# Side-chain replacements in a minibinder designed against profilin

The target was profilin from Chloropicon.

Target sequence: MSWQSYVDDHLMVDLPSGGKLTAAAIYGQDGGCWAQSAGFPALDADQAKILVTGFSDPGAVAASGIRIGDKKFISIGGIPGECLRGRKGAGGCTVKKTNTAMVIGIYDEGVQGGDCNVIVENLGDYLIGQNI

Starting binder sequence: GNLPIRVKIYASPKFDEEDLKDIKIIVRDLLKEYGVKDDELIEKFVQKVVSILEKQEKNGRFVDDPEKGTVEVKNENGVYVIIIIFDKDFLKNQ

Structure prediction before any mutation:
Amino acid sequence: MSWQSYVDDHLMVDLPSGGKLTAAAIYGQDGGCWAQSAGFPALDADQAKILVTGFSDPGAVAASGIRIGDKKFISIGGIPGECLRGRKGAGGCTVKKTNTAMVIGIYDEGVQGGDCNVIVENLGDYLIGQNI
Amino acid sequence: GNLPIRVKIYASPKFDEEDLKDIKIIVRDLLKEYGVKDDELIEKFVQKVVSILEKQEKNGRFVDDPEKGTVEVKNENGVYVIIIIFDKDFLKNQ
């Protein structure tokens, strides 16, 4: 299965409580994009470094927010060492750490944040099980 | 209750009006997501969070009813950490 098929077939899908993610991607922790949905905000290497630091140090994203391209999300915490969760109004994001990558989901109004967390974090856990 | 339910929000002390609007929405949505069904209680906690931020209260614990829940604010390295804690038994018995 290609990296693009993970995004297209496992992340950009109909969610249990209705709606779809607005955007999704898989990035290397170095800031390289492995796959993304159309229109995913361009995450740069400096932003990627801050997200990676944020997994172990919540302060790295707390004051500045979780930043993905031109989007900023208020941090609502996550699971230390495992994921970041952010909110912007009725929308939000989930950033799930794997061994080498980050699985990212972004949603707008109409999507439940819990559905985003589940689908993003489950793919990340699957990839961890594949030594990724 | 056994395992408390925690809602955590990190807020910059330099928040603006748009950030406050977002925080209100976020607190409402998270409380509902975690199972709080009492809309009046939800709005009470939203107003407590807004009051804490507007008054720049850096540390404190605000209790409406110890059997329902509390709002805790900590200042960690210049960032407000707002924690809303609910008793699991209260949530179950709503």
């Amino acid at each position: 299965m290609s990296w693009q098929s993970y995004v297209d077939d496992h992340l950009m899908v109909d969610l249990p409580s209705g709606g779809k993610l607005t955007a999704a991607a898989i990035y290397g922790q170095d800031g390289g994009c492995w796959a993304q949905s159309a229109g995913f905000p361009a995450l740069d290497a400096d932003q990627a470094k801050i997200l990676v630091t944020g997994f172990s140090d919540p302060g790295a994203v707390a004051a500045s927010g979780i930043r993905i391209g031109d989007k900023k999300f208020i941090s609502i915490g996550g699971i230390p060492g495992e994921c970041l969760r952010g909110r912007k109004g009725a929308g939000g994001c989930t950033v799930k750490k794997t061994n080498t990558a980050m699985v990212i989901g972004i949603y707008d109004e109409g999507v439940q944040g819990g559905d985003c967390n589940v689908i993003v974090e489950n793919l990340g856990d699957y990839l961890i099980g594949q030594n990724i | 209750g056994n395992l408390p339910i925690r809602v955590k929000i990190y807020a910059s002390p330099k928040f603006d009006e748009e950030d406050l609007k977002d925080i209100k929405i976020i607190v409402r949505d998270l409380l509902k997501e975690y199972g709080v069904k009492d809309d009046e209680l939800i709005e009470k906690f939203v107003q407590k969070v807004v009051s804490i931020l507007e008054k720049q209260e850096k540390n404190g614990r605000f209790v409406d009813d110890p059997e329902k829940g509390t709002v805790e604010v900590k200042n960690e390295n210049g960032v407000y950490v707002i924690i809303i804690i609910f008793d699991k038994d209260f949530l179950k018995n709503q």

All structures and outcomes described here were computed, and none has been tested by experiment.

## 1. Binder Asp29

Of the starting design and the mutant with serine in place of Asp29, the better predicted binder was the mutant. In the binder's first helix, a salt bridge to the target's Arg87 became a hydrogen bond. Binder Leu30 gained packing on Arg87, Ile26 on target Gly89, and Ser12 on target Ala63, suggesting that the smaller side chain allowed a closer fit. Ser29 was carried forward.

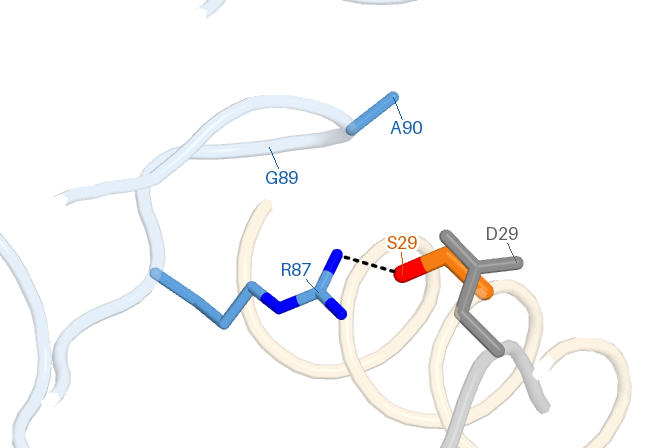
Serine (orange) in place of Asp29 (gray), with the target's Arg87, Gly89 and Ala90 (blue). These views use one predicted model apiece and draw its polar contacts as dashes; a bond that most other predictions lack is treated as absent in the text.

## 2. Binder Ser12

Valine in place of Ser12 made predicted binding no different. On the binder's first strand, serine had touched the target's Ala63, and valine reached Ala62 as well. Binder Val79 lost Ala63, however, and Ile25 lost target Ala90, which may have offset the gain. Serine was retained.

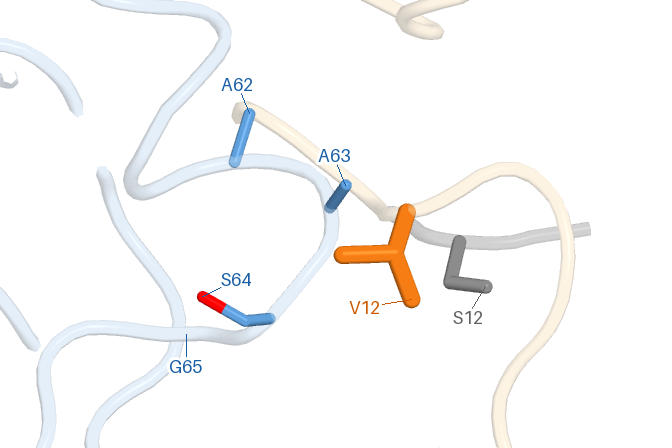
Valine in place of Ser12, with target residues Ala62 to Gly65.

## 3. Binder Asp19

Against the best design so far, glutamate in place of Asp19 was predicted to tie on binding. Either acid formed a salt bridge from the first helix to the target's Lys72, so the pairing apparently tolerated the extra length. Binder Ser12 lost its contact with target Ala63, and aspartate was kept.

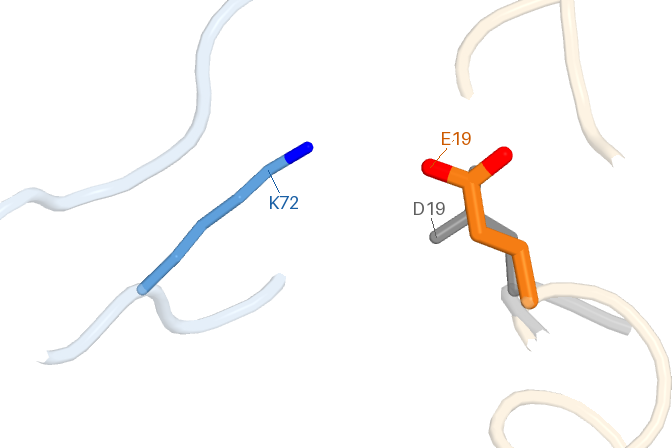
Glutamate in place of Asp19, with the target's Lys72.

## 4. Binder Leu30

The mutant with tryptophan in place of Leu30 was set against the best design so far, and its computed binding was far inferior. Leucine had rested on the target's Ile76 and Arg87, but tryptophan kept only Ile76. Binder Ser29 and Glu33 lost their polar bonds to Arg87, and Ile25 lost target Ala90. The bulky ring probably disturbed the fit of the helix around the arginine.

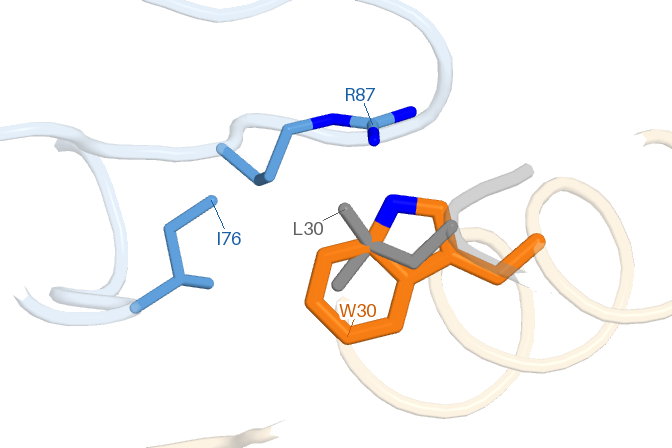
Tryptophan in place of Leu30, with the target's Ile76 and Arg87.

## 5. Binder Asp22 and Glu33

With glutamate in place of Asp22 and arginine in place of Glu33, the modelled hold on the target was much looser, and the binder could not be placed reliably. Both positions lay in the first helix. Asp22 had touched target Lys88 and hydrogen-bonded to the Gly89 backbone, while Glu33 had paired with target Arg87, touched Gln112 and bonded to the Gly113 backbone. Repulsion between arginines was a plausible cause, although neither replacement was tested alone.

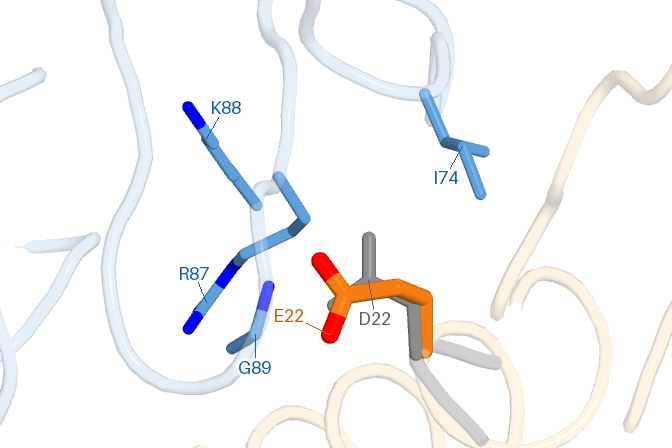
Glutamate in place of Asp22, laid onto the earlier pose, with the target's Ile74, Arg87, Lys88 and Gly89.

## 6. Binder Val79

For histidine in place of Val79, the predicted effect on binding was neutral. Valine, on the fourth strand, had covered the target's loop residues Ala62 and Ala63, whereas histidine touched only Ala62. The contact with Ala63 thus seemed dispensable, but valine stayed.

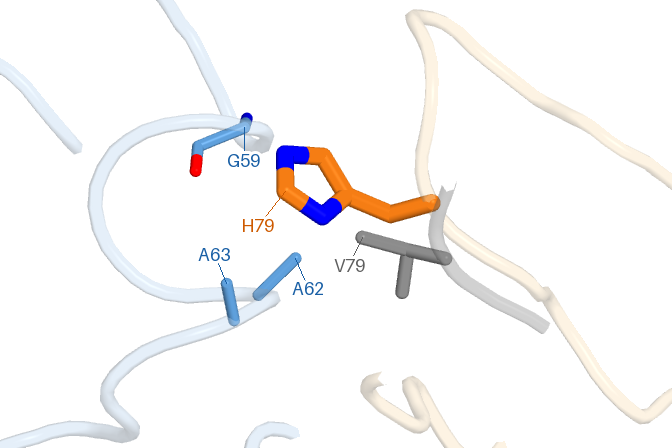
Histidine in place of Val79, with the target's Gly59, Ala62 and Ala63.

## 7. Binder Lys8 and Ile25

Between the best design so far and the mutant with phenylalanine in place of Lys8 and arginine in place of Ile25, the former was by far the better predicted binder. The mutant had no dependable position on the target. Lys8, on the first strand, had only grazed target Ile76, while Ile25, in the helix, had lain against target Gly89 and Ala90. An arginine near the target's basic Arg87 and Lys88 may have been unfavorable, but the aromatic ring could also have contributed.

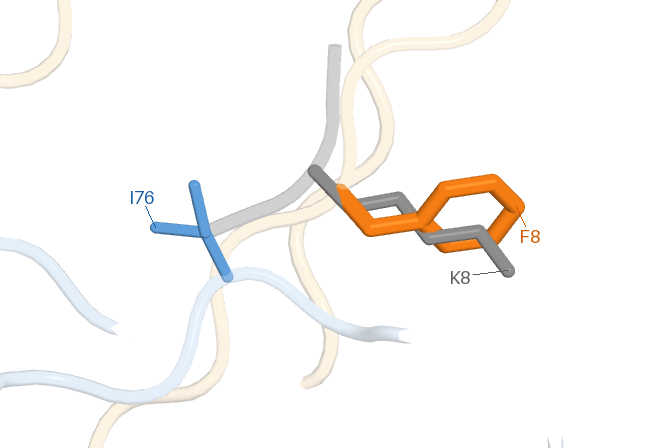
Phenylalanine in place of Lys8, with the target's Ile76.

## 8. Binder Asp22 and Leu30

Phenylalanine in place of Asp22, together with isoleucine in place of Leu30, made predicted binding much weaker and left the binding arrangement uncertain. Phenylalanine could not supply aspartate's side-chain hydrogen bond to target Gly89. Isoleucine, which branches nearer the backbone, might have fitted target Ile76 and Arg87 less well than leucine. Their effects could not be separated.

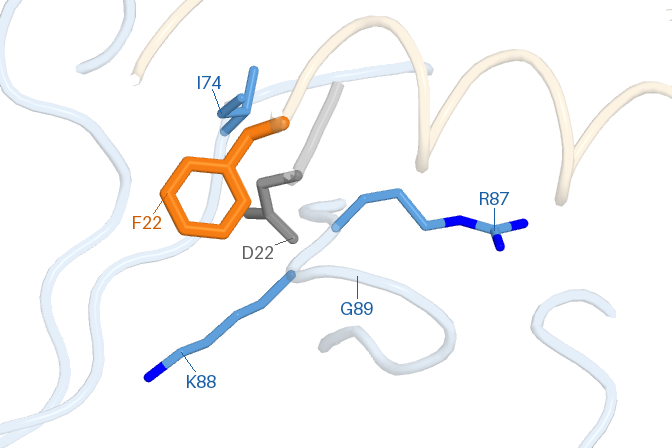
Phenylalanine in place of Asp22, with the target's Ile74, Arg87, Lys88 and Gly89.

## 9. Binder Ile9

Arginine in place of Ile9 was predicted to lose heavily to the best design so far, and no credible complex emerged. Isoleucine had only brushed the target strand from Ile74 to Ile76, so lost contacts hardly explained the result. A long, charged side chain may have suited neither that largely nonpolar surface nor the binder's own core.

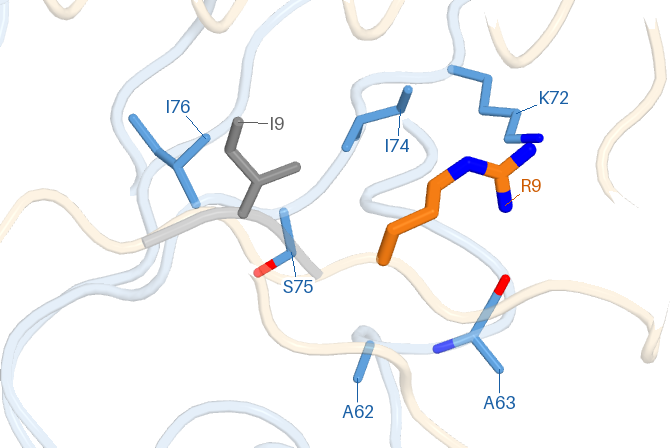
Arginine in place of Ile9, laid onto the earlier pose, with target residues including Lys72, Ile74, Ser75 and Ile76.

## 10. Binder Tyr10

When the mutant with threonine in place of Tyr10 was compared with the best design so far, its modelled binding was far poorer. Tyrosine, on the first strand, had spread across the target's Ala62, Ser75, Ile76 and Gly77. Threonine preserved the backbone pairing with Ser75 and added a hydrogen bond to that backbone, but lost the packing. The ring's broad coverage apparently mattered more than the added bond.

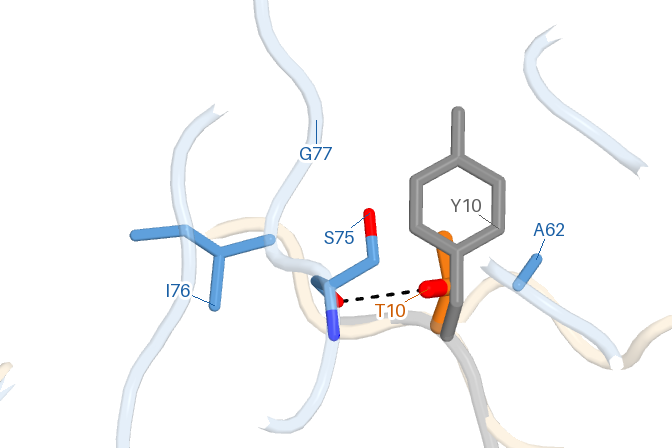
Threonine in place of Tyr10, with the target's Ala62, Ser75, Ile76 and Gly77.

## 11. Binder Ile26 and Val79

With glutamine in place of Ile26 and proline in place of Val79, the predicted grip was far looser, and the binder's placement was unresolved. Ile26 had nestled against target Ile74, Arg87 and Gly89, and Val79 against Ala62 and Ala63. Glutamine brought polarity into a packed site, and proline may have distorted the fourth strand. This mutant alone could not distinguish the two effects.

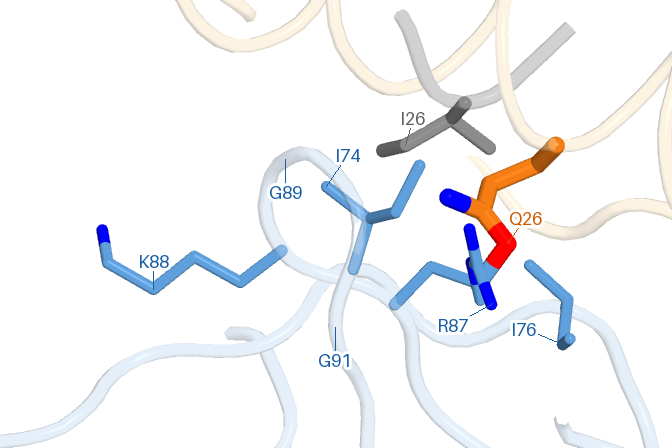
Glutamine in place of Ile26, with target residues including Ile74, Ile76, Arg87 and Gly89.

## 12. Binder Ser29

The computed outlook for binding with tryptophan in place of Ser29 was negative. The ring reached the target's Ala90 and Glu109 but gave up the hydrogen bond to Arg87. Binder Ile25 lost Ala90, and Glu33 lost target Gln112, so the new packing seemed to come at its neighbors' expense.

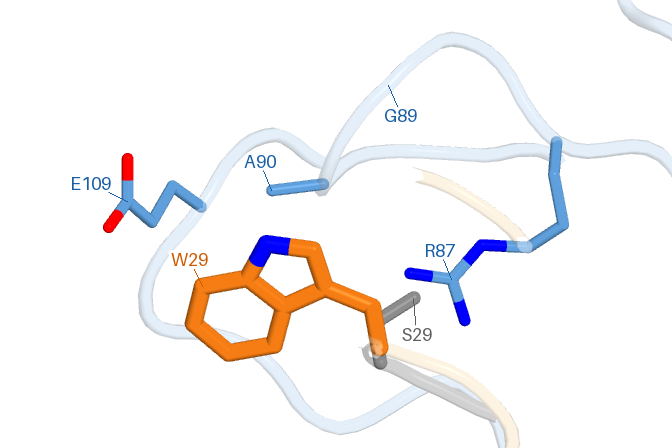
Tryptophan in place of Ser29, with the target's Arg87, Gly89, Ala90 and Glu109.

## 13. Binder Asp22 and Ser29

Of the best design so far and the mutant with tryptophan in place of Asp22 and glutamine in place of Ser29, the former was expected to bind much better. The mutant could not be positioned with any certainty. Both original side chains were short hydrogen-bonding groups, directed at target Gly89 and Arg87 respectively, and enlarging either may have crowded the helix against the target.

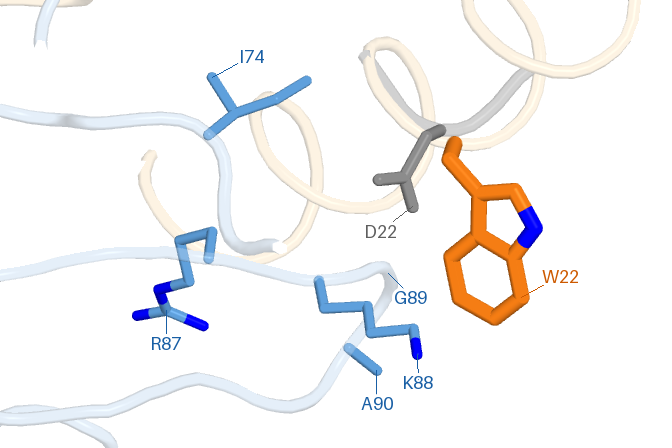
Tryptophan in place of Asp22, laid onto the earlier pose, with the target's Ile74 and Arg87 to Ala90.

## 14. Binder Tyr10 and Glu33

Histidine in place of Tyr10, combined with proline in place of Glu33, greatly weakened predicted binding, and no trustworthy arrangement was found. The smaller ring might have covered less of the target around Ser75, while proline removed the charge that paired with target Arg87 and could have disrupted the helix. Either might have accounted for the loss.

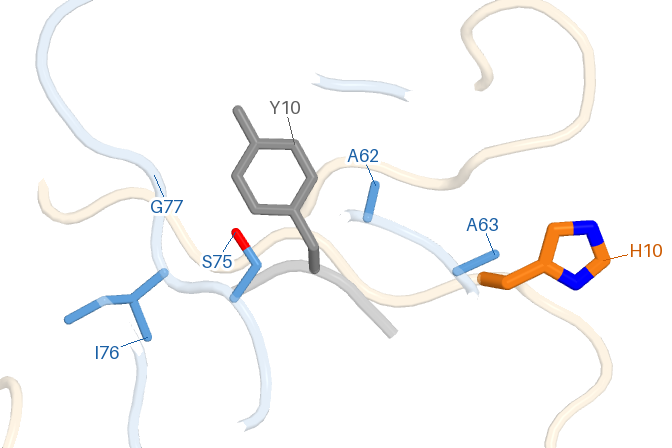
Histidine in place of Tyr10, laid onto the earlier pose, with the target's Ala62, Ala63 and Ser75 to Gly77.

## 15. Binder Ala11

Against the best design so far, leucine in place of Ala11 was predicted to win on binding. Alanine, on the first strand, had made no consistent contact, whereas leucine lightly touched the target's Ala62 and Ile74. It may have filled spare nonpolar space, although such faint contacts explained the gain only partly. Leu11 was carried forward with Ser29.

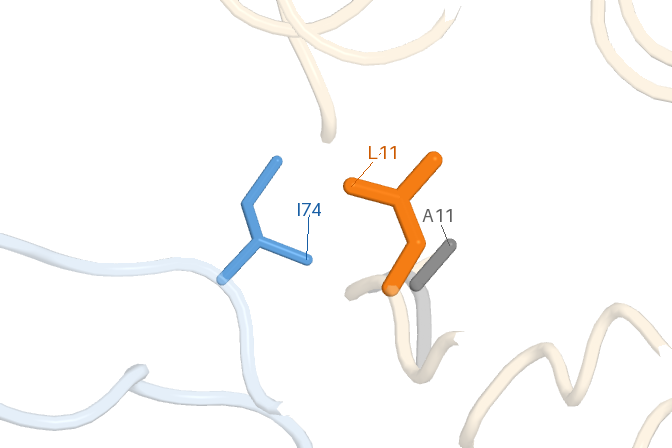
Leucine in place of Ala11, with the target's Ile74.

## 16. Binder Ile26

Glutamine in place of Ile26, now tested alone, gave computed binding far inferior to that of the best design so far. Glutamine kept target Arg87, touched Ile76 and hydrogen-bonded to the Gly89 backbone, but lost Ile74. Elsewhere, binder Tyr10 exchanged target Ile76 and Gly77 for Pro58, Lys8 gained a backbone bond to Gly77, and Ile25 lost target Ala90. The interface had apparently shifted without its hydrophobic anchor, so glutamine might have sufficed to weaken mutant 11.

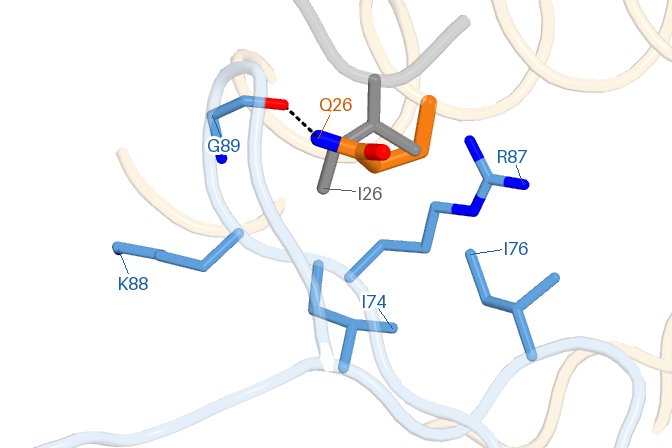
Glutamine in place of Ile26, with the target's Ile74, Ile76, Arg87, Lys88 and Gly89.

## 17. Binder Asp22 and Val79

With histidine in place of Asp22 and leucine in place of Val79, the modelled hold was looser. Histidine retained the hydrogen bond to the backbone of target Gly89 and added packing on Lys88, while leucine still covered target Ala62 and Ala63. The contacts therefore did not explain the decline. Losing a negative charge beside Lys88 was one possibility, but it was not isolated.

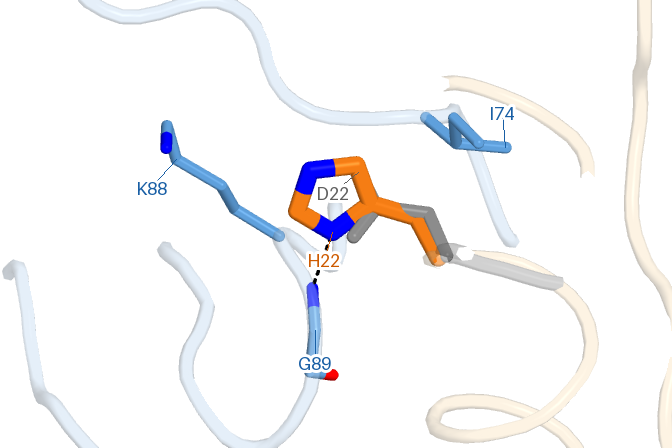
Histidine in place of Asp22, with the target's Ile74, Lys88 and Gly89.

## 18. Binder Pro13 and Leu30

For aspartate in place of Pro13 together with methionine in place of Leu30, the predicted effect on binding was positive. Position 13, in a loop, had no lasting target contact before or after. Leu30 had by this stage touched only target Ile76, whereas methionine also reached Arg87. Its flexible, unbranched chain may have fitted where tryptophan had not, though an indirect contribution from Asp13 remained possible. Both were carried forward.

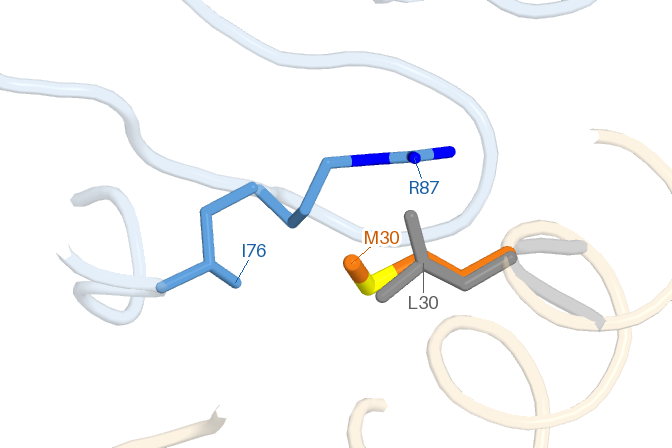
Methionine in place of Leu30, with the target's Ile76 and Arg87.

## 19. Binder Lys8 and Ile25

Of the best design so far and the mutant with glutamate in place of both Lys8 and Ile25, neither was the better predicted binder. Glu8 grazed target Ile76 but no longer Ser75. Glu25 kept target Gly89 and lost Ala90, while binder Ser29 gained a hydrogen bond to the Gly89 backbone. These positions seemed to accept acids more readily than the phenylalanine and arginine of mutant 7. Neither replacement was adopted.

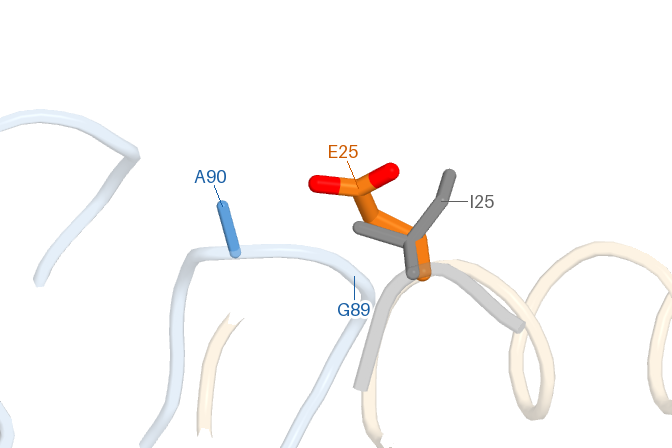
Glutamate in place of Ile25, with the target's Gly89 and Ala90.

## The final design and the preferences of the target

The best design overall was mutant 18, which carried Leu11, Asp13, Ser29 and Met30 and was predicted to bind far better than the starting design, with a confidently modelled interface.

Final binder sequence: GNLPIRVKIYLSDKFDEEDLKDIKIIVRSMLKEYGVKDDELIEKFVQKVVSILEKQEKNGRFVDDPEKGTVEVKNENGVYVIIIIFDKDFLKNQ

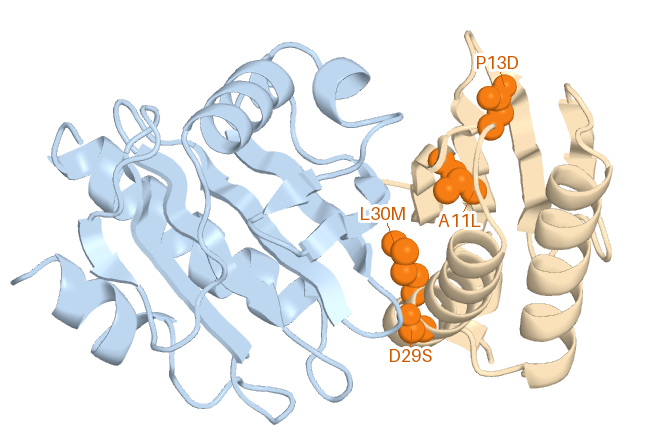
The final complex, with the target in pale blue, the binder in pale orange and the side chains that differ from the start as orange spheres.

The predictions favored nonpolar coverage of the target strand from Ile74 to Gly77. Binder Tyr10 supplied a broad aromatic ring and backbone pairing with target Ser75. Binder Leu11, Ile23 and Ile26 gathered on target Ile74, and Met30 spanned target Ile76 and Arg87. Threonine at binder position 10, glutamine at 26 and tryptophan at 30 were each strongly disfavored, as was arginine at 9.

Around this packing, the predictions favored acidic or small polar groups facing the target's basic residues. Binder Asp19 paired with target Lys72, Asp22 lay against Lys88 and bonded to the Gly89 backbone, and Ser29 and Glu33 engaged Arg87. Serine outperformed both aspartate and tryptophan at position 29. Every mutant that altered Asp22 or Glu33, or introduced proline, fared worse, although each carried a second replacement.

Binder positions 12 and 79, beside target Ala62 and Ala63, were more tolerant, as were positions 8 and 25 when given glutamate together. Overall, the predictions favored preserving the hydrophobic center and avoiding added bulk or positive charge near the target's Arg87.